The target is a two-component response regulator from Erythrobacteraceae.

Target sequence: MKPRILLLEDEPLILMDLELSAEDLGCEPVLATRVDDALDVLEKDHDIAVAVLDFTLPENCNCIPVARELERRAVPYLLHSGDLDRLREAIRSLDAPIIPKPANGRTVIERAIGLIQREPQPT

Starting binder sequence: QSHVSPAEMLRAFQSMLAGMRDPEQQRLQREVIRLYQMLTGPDAPKLTAAERARARAELQARGQELIMLLDEARKAQ

Predicted starting complex, target first:
């Protein structure tokens, strides 16, 4: 079964690159361009294995609400963000790997796949 | 299934570029559309692995060129 990967990104060219890279690497991409769409995906899709989150989204929104929901569900995620100097304070509040834009979509998806945990049996 | 279909993706892409008159941006737009349709359209399963890899690399390159041109246009204001 293909791992399902949530891709939250509003720039169509970047989202295309992520989508196609996910497919090339054997994942099933689930695409969202807005925070409320991503939250709706998470409410309805309990099989999301990992997420890639663009930090800055339209209408002065950011990905923090989505990141908090992923954390609540113990779903790993990474940040794929530009403008890191300006956003450093807000990004520091999130304990997640950061890949600066620009980045090759394949590289981003490979990093995201590496976050998918096969749960060891905790003692 | 994805919440964004290929058609919705292309509409978003074309809307992002609406009103552009730069011939190089228009050329890149046409190439992105062609390549995305090749990779996501009904004939996509007929691509060999080599053909898919080539189309993917071309789409990435054309997309990056277009992003750079759009960034330059924004900075020039």
């Amino acid at each position: 079964m293909k791992p399902r990967i949530l891709l939250l990104e509003d720039e169509p060219l970047i989202l295309m690159d992520l989508e196609l890279s996910a497919e090339d690497l054997g994942c099933e991409p689930v695409l969202a361009t807005r925070v409320d769409d991503a939250l709706d995906v998470l409410e309805k899709d309990h099989d999301i294995a990992v997420a890639v989150l663009d930090f800055t989204l339209p209408e002065n929104c950011n990905c923090i609400p989505v990141a908090r929901e992923l954390e609540r569900r113990a779903v790993p995620y990474l940040l794929h963000s530009g403008d890191l100097d300006r956003l450093r304070e807000a990004i520091r509040s999130l304990d997640a790997p950061i890949i600066p834009k620009p980045a090759n979509g394949r590289t981003v998806i490979e990093r995201a796949i590496g976050l998918i945990q096969r749960e060891p049996q905790p003692t | 299934q994805s919440h964004v279909s290929p058609a919705e993706m292309l509409r978003a892409f074309q809307s992002m570029l609406a009103g552009m008159r730069d011939p190089e941006q228009q050329r890149l737009q046409r190439e992105v559309i062609r390549l995305y349709q090749m990779l996501t359209g009904p004939d996509a399963p007929k691509l060999t692995a080599a053909e898919r890899a080539r189309a993917r690399a071309e789409l990435q390159a054309r997309g990056q060129e277009l992003i750079m041109l759009l960034d330059e246009a924004r900075k020039a204001q």

All structures and binding outcomes here are computed predictions, and none comes from an experiment.

## Positions 9 and 36

What does M9→E + Y36→L do to the starting binder, the first parent? The mutant is a far poorer predicted binder. In the parent, M9 rests against target P12, L15 and M16, while Y36 covers target M16 and L20 and hydrogen-bonds to E19. The mutant cannot be placed reliably, so its contacts are unknown. A charge may be unwelcome on that nonpolar patch, and leucine cannot make tyrosine's hydrogen bond.

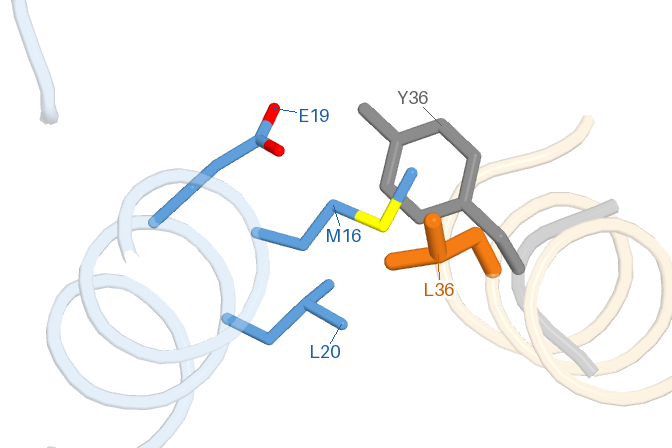
Y36→L near target M16, E19 and L20, with the mutant laid onto the parent's pose, the old side chain gray, the new one orange and target residues blue. Only one of the repeated predictions is pictured each time, with dashes for its possible hydrogen bonds; some don't hold up in repeat predictions, and the text doesn't count them.

## Positions 1 and 10

How does Q1→D + L10→F fare? Predicted affinity is much lower. Binder Q1 grazes target R4, but aspartate finds no steady partner, while F10 settles against target M16. The binder gains contacts with target L31 and E19, yet M9, M16 and V32 lose theirs with target P12, L13 and M16, respectively. That looser nonpolar packing may explain the drop.

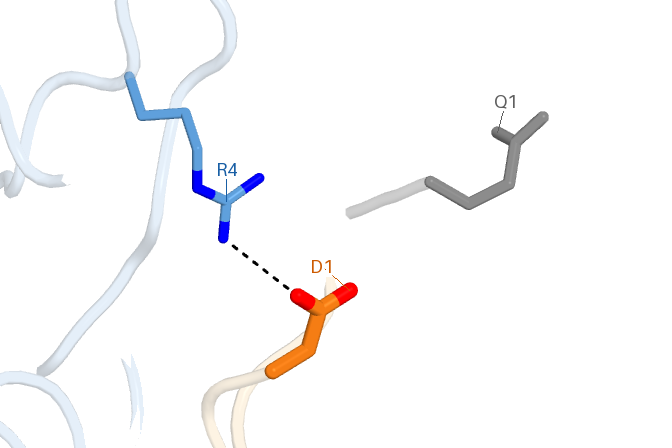
Q1→D near target R4, with the parent laid onto the new pose.

## Positions 8 and 49

What comes of E8→D + A49→P? This is a better predicted binder, and it becomes the parent. Neither position touches the target steadily before or after, so contacts do not explain the gain. Proline restricts the backbone and might steady the binder's third helix, though the two changes cannot be judged separately.

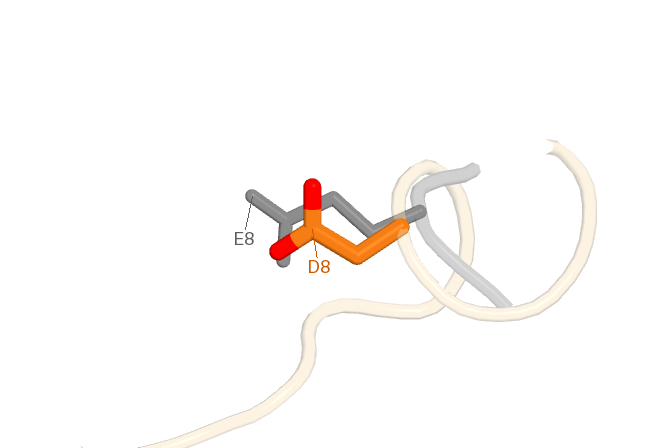
E8→D, with no target residue close enough to be drawn.

## Positions 16 and 56

Where does M16→Y + R56→K leave predicted affinity? It is far lower, and the parent stays. Binder M16 touches target P12 and L13, whereas tyrosine reaches only P12. R56, in the third helix, forms salt bridges with target D17 and D24 and hydrogen bonds to S21 and the D17 backbone. Lysine keeps only the D24 bridge among these, although binder Q60 now bonds to D17. Arginine's broad charged tip can serve several partners at once, which may matter here.

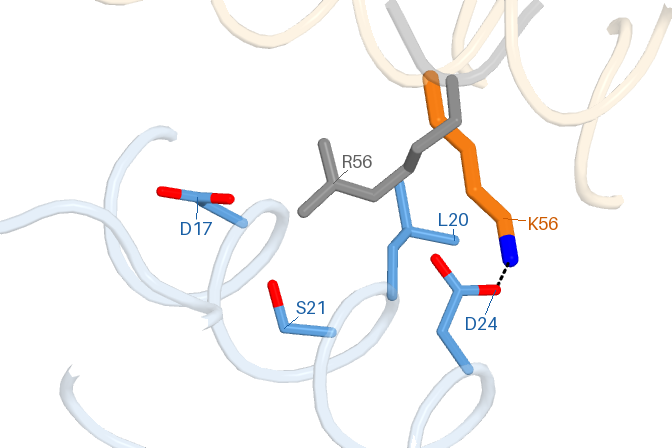
R56→K with target D17, L20, S21 and D24.

## Positions 9 and 56

And M9→F + R56→N? The result is a much poorer predicted binder, with no trustworthy placement on the target. Phenylalanine is stiffer than the methionine that fits against target P12, L15 and M16. Asparagine is short and neutral, so it cannot reproduce arginine's salt bridges with target D17 and D24. Either could be responsible.

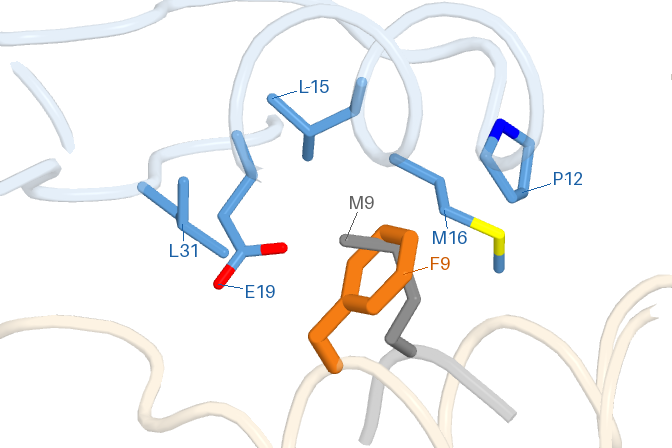
M9→F with target P12, L15, M16, E19 and L31.

## Positions 10 and 12

What happens with L10→F + A12→L? Predicted affinity is about the same, and the parent is kept. In the first helix, L12 meets target P12 more fully than alanine does, while F10 loses leucine's faint touch on target M16. The pose shifts: binder L59 gains target M16 and L20, and R56 gains E23, but the contacts of M9 with target L15, Y36 with E19 and L39 with L20 disappear. These trades may roughly cancel.

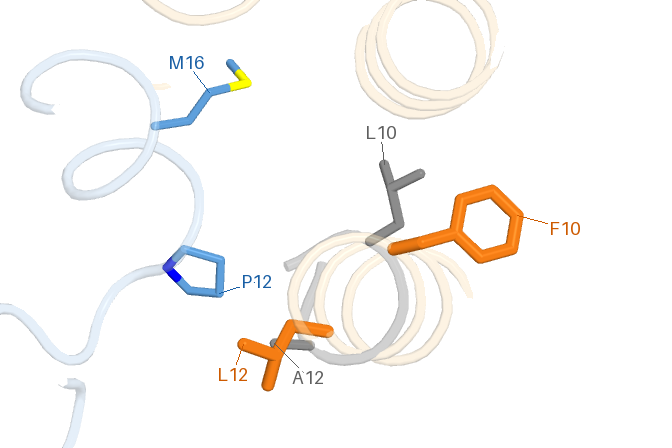
A12→L and L10→F with target P12 and M16.

## Positions 16 and 56

How does the binder respond to M16→I + R56→D? Its predicted affinity falls far below the parent's, and its position on the target is uncertain. Aspartate puts a negative charge where arginine faces target D17 and D24, so repulsion is plausible. Branched isoleucine may also fit target P12 and L13 less well than flexible methionine.

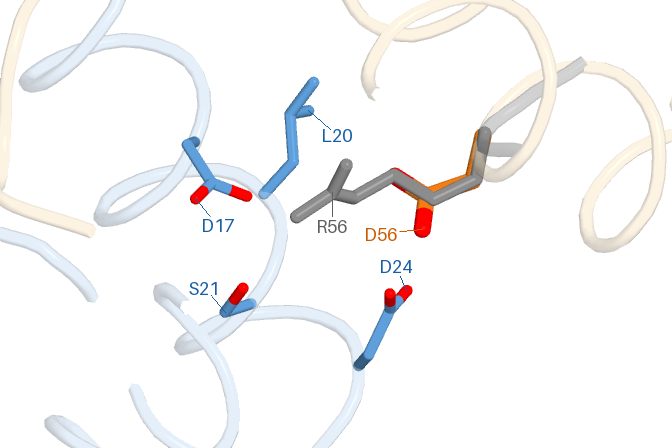
R56→D near target D17, L20, S21 and D24, with the mutant laid onto the parent's pose.

## Positions 4 and 13

What is the effect of V4→I + F13→E? The mutant is a poorer predicted binder. I4, in the binder's opening loop, keeps valine's contact with target L31 and adds T33. F13 covers target P12, L13 and M16; glutamate keeps P12 and M16 but swaps packing against L13 for a hydrogen bond to its backbone. Binder R52 also loses its salt bridges to target E23 and D24. Partly burying a charge in place of a nonpolar ring is a likely cost.

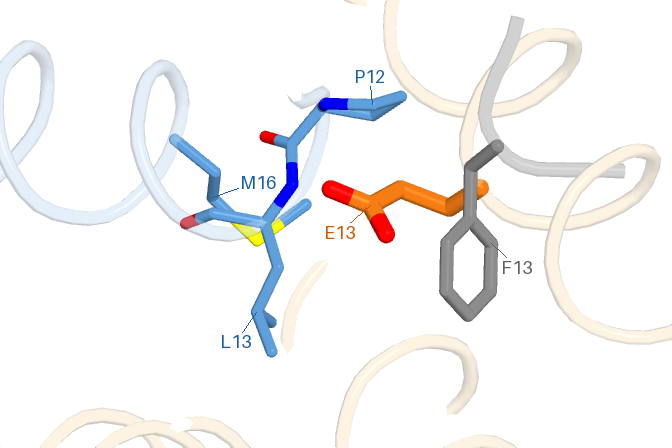
F13→E with target P12, L13 and M16.

## Positions 52 and 60

What about R52→K + Q60→W? Predicted affinity is lower. Binder R52 bridges to target E23 and D24, but lysine holds neither. Q60 only brushes target D17 and N104, whereas tryptophan lies against D17, and binder R56 loses its bonds to D17 and S21. The large ring may crowd the polar network along this acidic stretch.

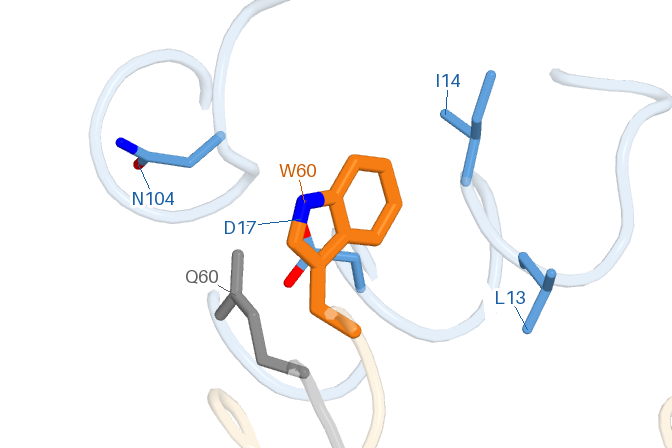
Q60→W with target L13, I14, D17 and N104.

## Positions 59 and 67

How does L59→Y + I67→V compare with the parent? It is a far poorer predicted binder. Tyrosine turns a marginal contact with target L20 into packing against both M16 and L20, and the smaller V67 still reaches target L13. However, binder V32 loses target M16, and R56 loses its bond to the D17 backbone. The ring may displace its neighbours, or valine may fill its space less well; the contacts do not settle which.

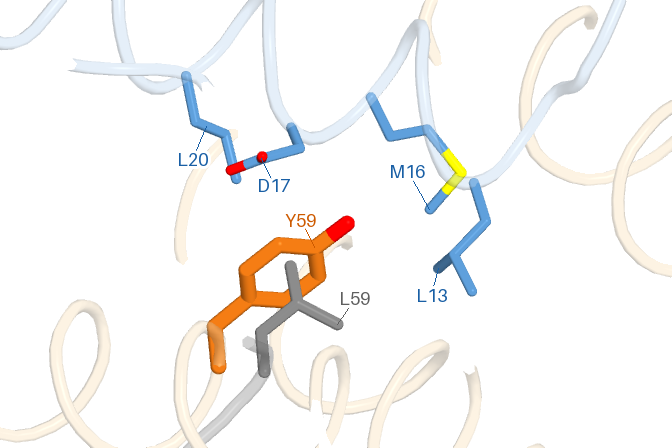
L59→Y with target L13, M16, D17 and L20.

## Positions 56 and 63

What follows from R56→D + G63→A? Predicted affinity is much lower, and no dependable pose emerges. Binder G63 only just reaches target L13, and alanine adds a mere methyl group. The charge reversal opposite target D17 and D24 is the stronger suspect, since the earlier mutant carrying it fares similarly.

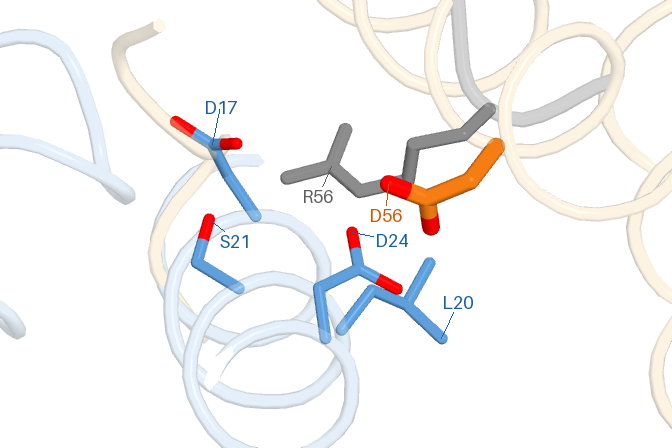
R56→D near target D17, L20, S21 and D24, with the mutant laid onto the parent's pose.

## Positions 10 and 67

What does L10→R + I67→W bring? It makes a poorer predicted binder. R10 has no steady partner, and W67 lies against target I14 instead of L13. Binder V4 gains a backbone hydrogen bond with target L31, but L39 loses target L20, R52 loses D24 and R56 loses the D17 backbone. Tryptophan may be too bulky to take isoleucine's place beside target L13.

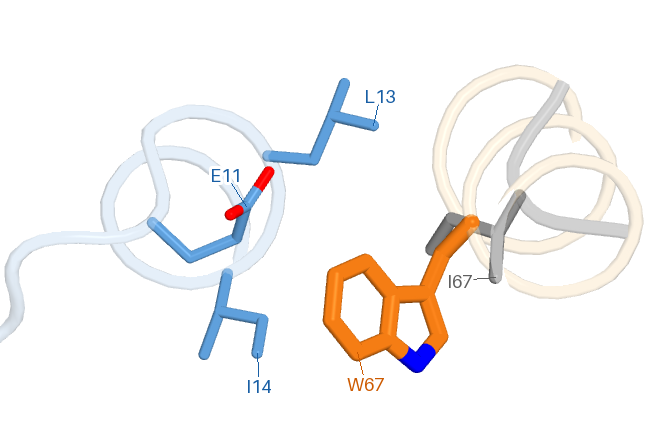
I67→W with target E11, L13 and I14.

## Positions 32 and 56

How does V32→T + R56→I turn out? Predicted affinity drops steeply. In the second helix, V32 sits against target L13 and M16, which the more polar threonine only skims. I56 touches target L20 and D24 but cannot form arginine's salt bridges or side-chain hydrogen bonds. Both changes appear to mismatch the surface, bringing a hydroxyl to nonpolar residues and a hydrocarbon to acidic ones.

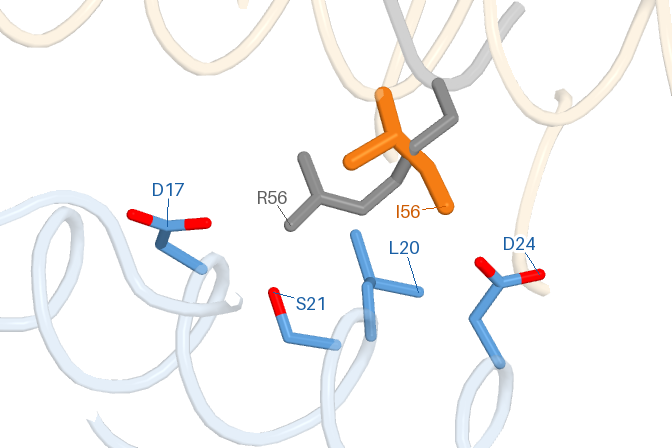
R56→I with target D17, L20, S21 and D24.

## Positions 9 and 32

What happens under M9→L + V32→L? The mutant is a much poorer predicted binder. L9 keeps methionine's partners, target P12, L15 and M16. L32 retains target L13 but loses target M16, and the binder's own M16 loses target L13. These modest losses only partly explain so large a drop, which suggests that shape matters here as well as hydrophobicity.

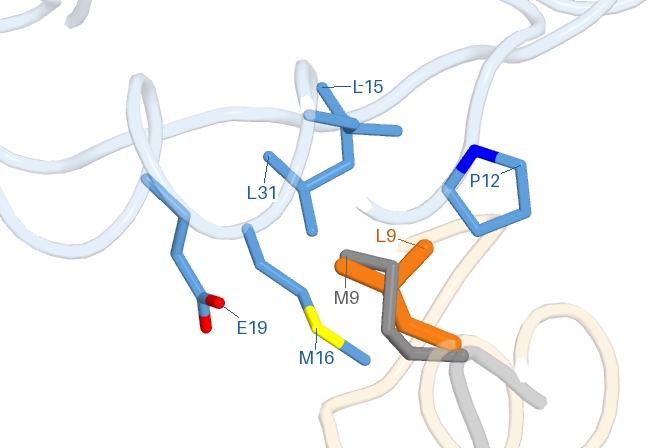
M9→L with target P12, L15, M16, E19 and L31.

## Positions 12 and 36

Where does A12→L + Y36→F lead? Predicted affinity is far lower. L12 again meets target P12. F36 keeps target M16 and L20 but, lacking a hydroxyl, cannot bond to E19. Binder M16 also loses target L13, and V32 loses target M16. A12→L is tolerated alongside L10→F, which casts suspicion on Y36→F. That earlier mutant also loses the E19 bond, though, so disturbed packing may be the better explanation.

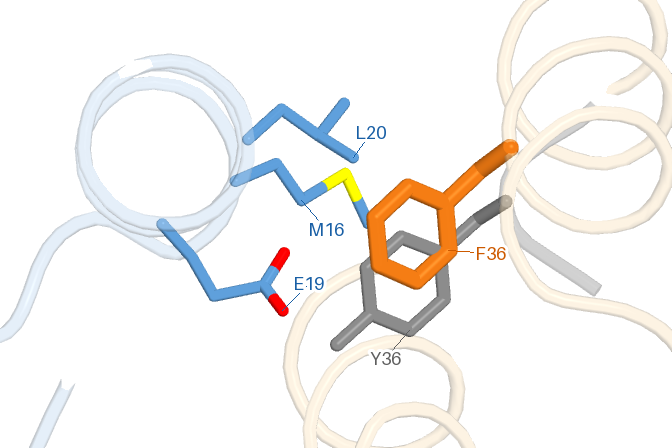
Y36→F with target M16, E19 and L20.

## Positions 38 and 63

What does M38→K + G63→L do? Predicted affinity is higher, and this mutant becomes the parent. Binder position 38 has no steady target contact either way. L63 lies against target L13, M16 and D17, filling space that glycine leaves open. Binder R56 gains target E23 and the L20 backbone, and L59 gains L20, while V32 loses target M16, Y36 its E19 bond and L39 its L20 contact. The grip seems to move toward the third helix, plausibly through L63, though K38 may contribute.

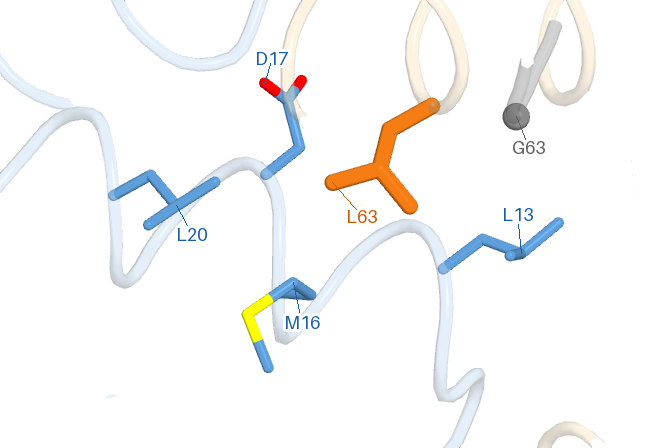
G63→L with target L13, M16, D17 and L20.

## Positions 36 and 66

How does this parent take Y36→H + L66→N? Predicted affinity is essentially unchanged, and the parent stays. H36 touches target M16 as tyrosine does, and N66 touches target L13 as leucine does. Y36 has already lost its bond to target E19, and with L63 present these positions may carry less of the interface.

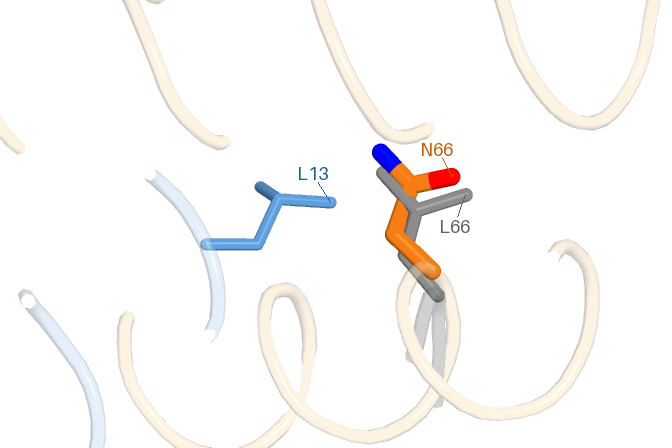
L66→N with target L13.

## Positions 12 and 56

What results from A12→G + R56→E? This is a far poorer predicted binder, modelled in a different pose. Glycine loses alanine's contact with target P12 and may loosen the first helix. Binder R56 bridges to target E23 and D24 and bonds to the L20 backbone, whereas glutamate makes no steady contact, probably because those acids repel it.

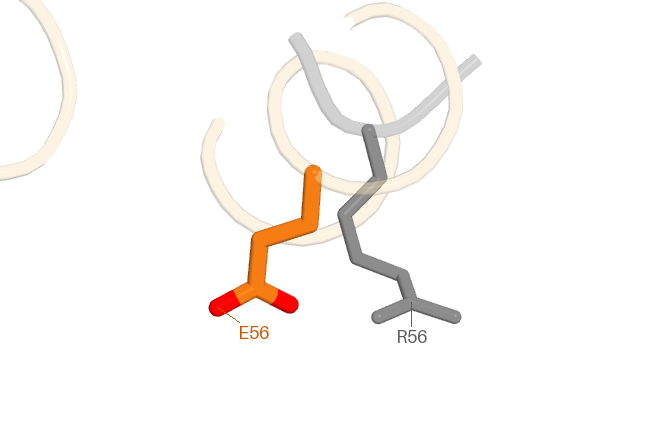
R56→E with the parent laid onto the new pose and no target residue close enough to be drawn.

## Positions 63 and 67

And L63→F + I67→V? Predicted affinity is much lower, so neither change is kept. F63 has leucine's partners, target L13, M16 and D17, but V67 loses target I14 and retains only L13. Binder Y36 regains target E19 and L20, and R52 gains E23, while R56 loses E23 and the L20 backbone and binder M16 loses target L13. The ring may fit less snugly, although I67→V appears in an earlier steep drop too.

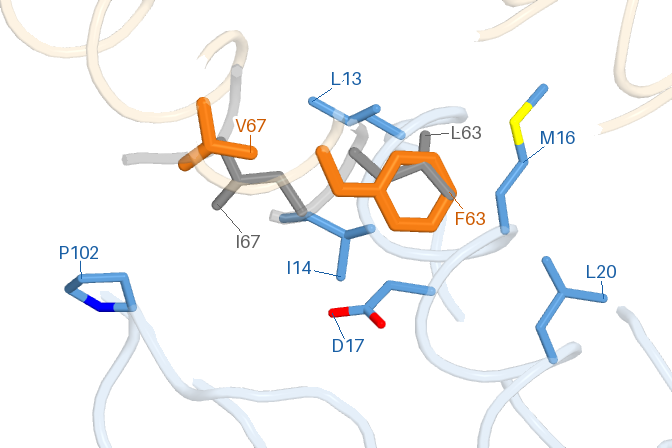
L63→F and I67→V with target L13, I14, M16, D17, L20 and P102.

## What the target favors

The best design carries E8→D + M38→K + A49→P + G63→L. It is a far better predicted binder than the starting design, and its interface is modelled with confidence.

Final binder sequence: QSHVSPADMLRAFQSMLAGMRDPEQQRLQREVIRLYQKLTGPDAPKLTPAERARARAELQARLQELIMLLDEARKAQ

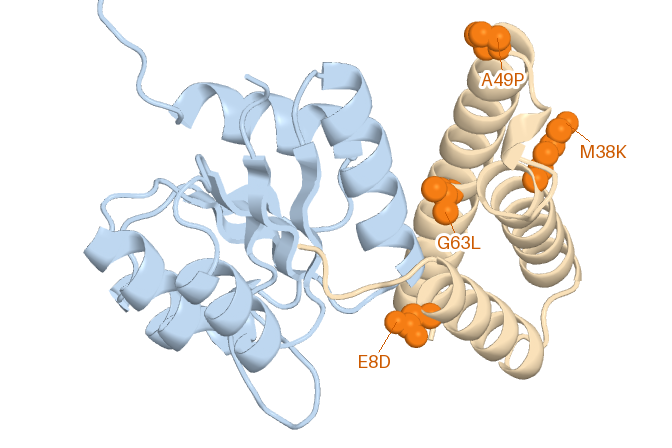
The final complex, with the target pale blue, the binder pale orange and side chains that differ from the start as orange spheres.

The predictions favor well-fitted nonpolar side chains over the target's helical patch of P12, L13, I14, L15 and M16. Binder M9, A12, F13 and M16 cover it from the first helix, Y36 from the second, and L63, L66 and I67 from the third, with L59 against target L20. Leucine at 63 and isoleucine at 67 are the preferred pair, while 36 and 66 tolerate histidine and asparagine in that setting.

The neighbouring acidic stretch calls for positive charge and hydrogen bonding. Binder R56 bridges to target E23 and D24, Q60 bonds to D17 and S21, and Q64 bonds to D17. Every mutant replacing R56, even with lysine, has far lower predicted affinity, although each carries a second change. At the edges, binder S2, H3 and V4 hold target L31, H3 also reaches D37 and D40, and M68 and D71 meet P102.

The predictions argue against negative charge at binder 9, 13 or 56, large rings at 59, 60, 63 or 67, and valine at 67. Even conservative swaps around 9, 16 and 32 accompany steep predicted losses. Because changes come in pairs, these warnings are inferences, but together they favor keeping the arginine and a close nonpolar fit over simply adding bulk.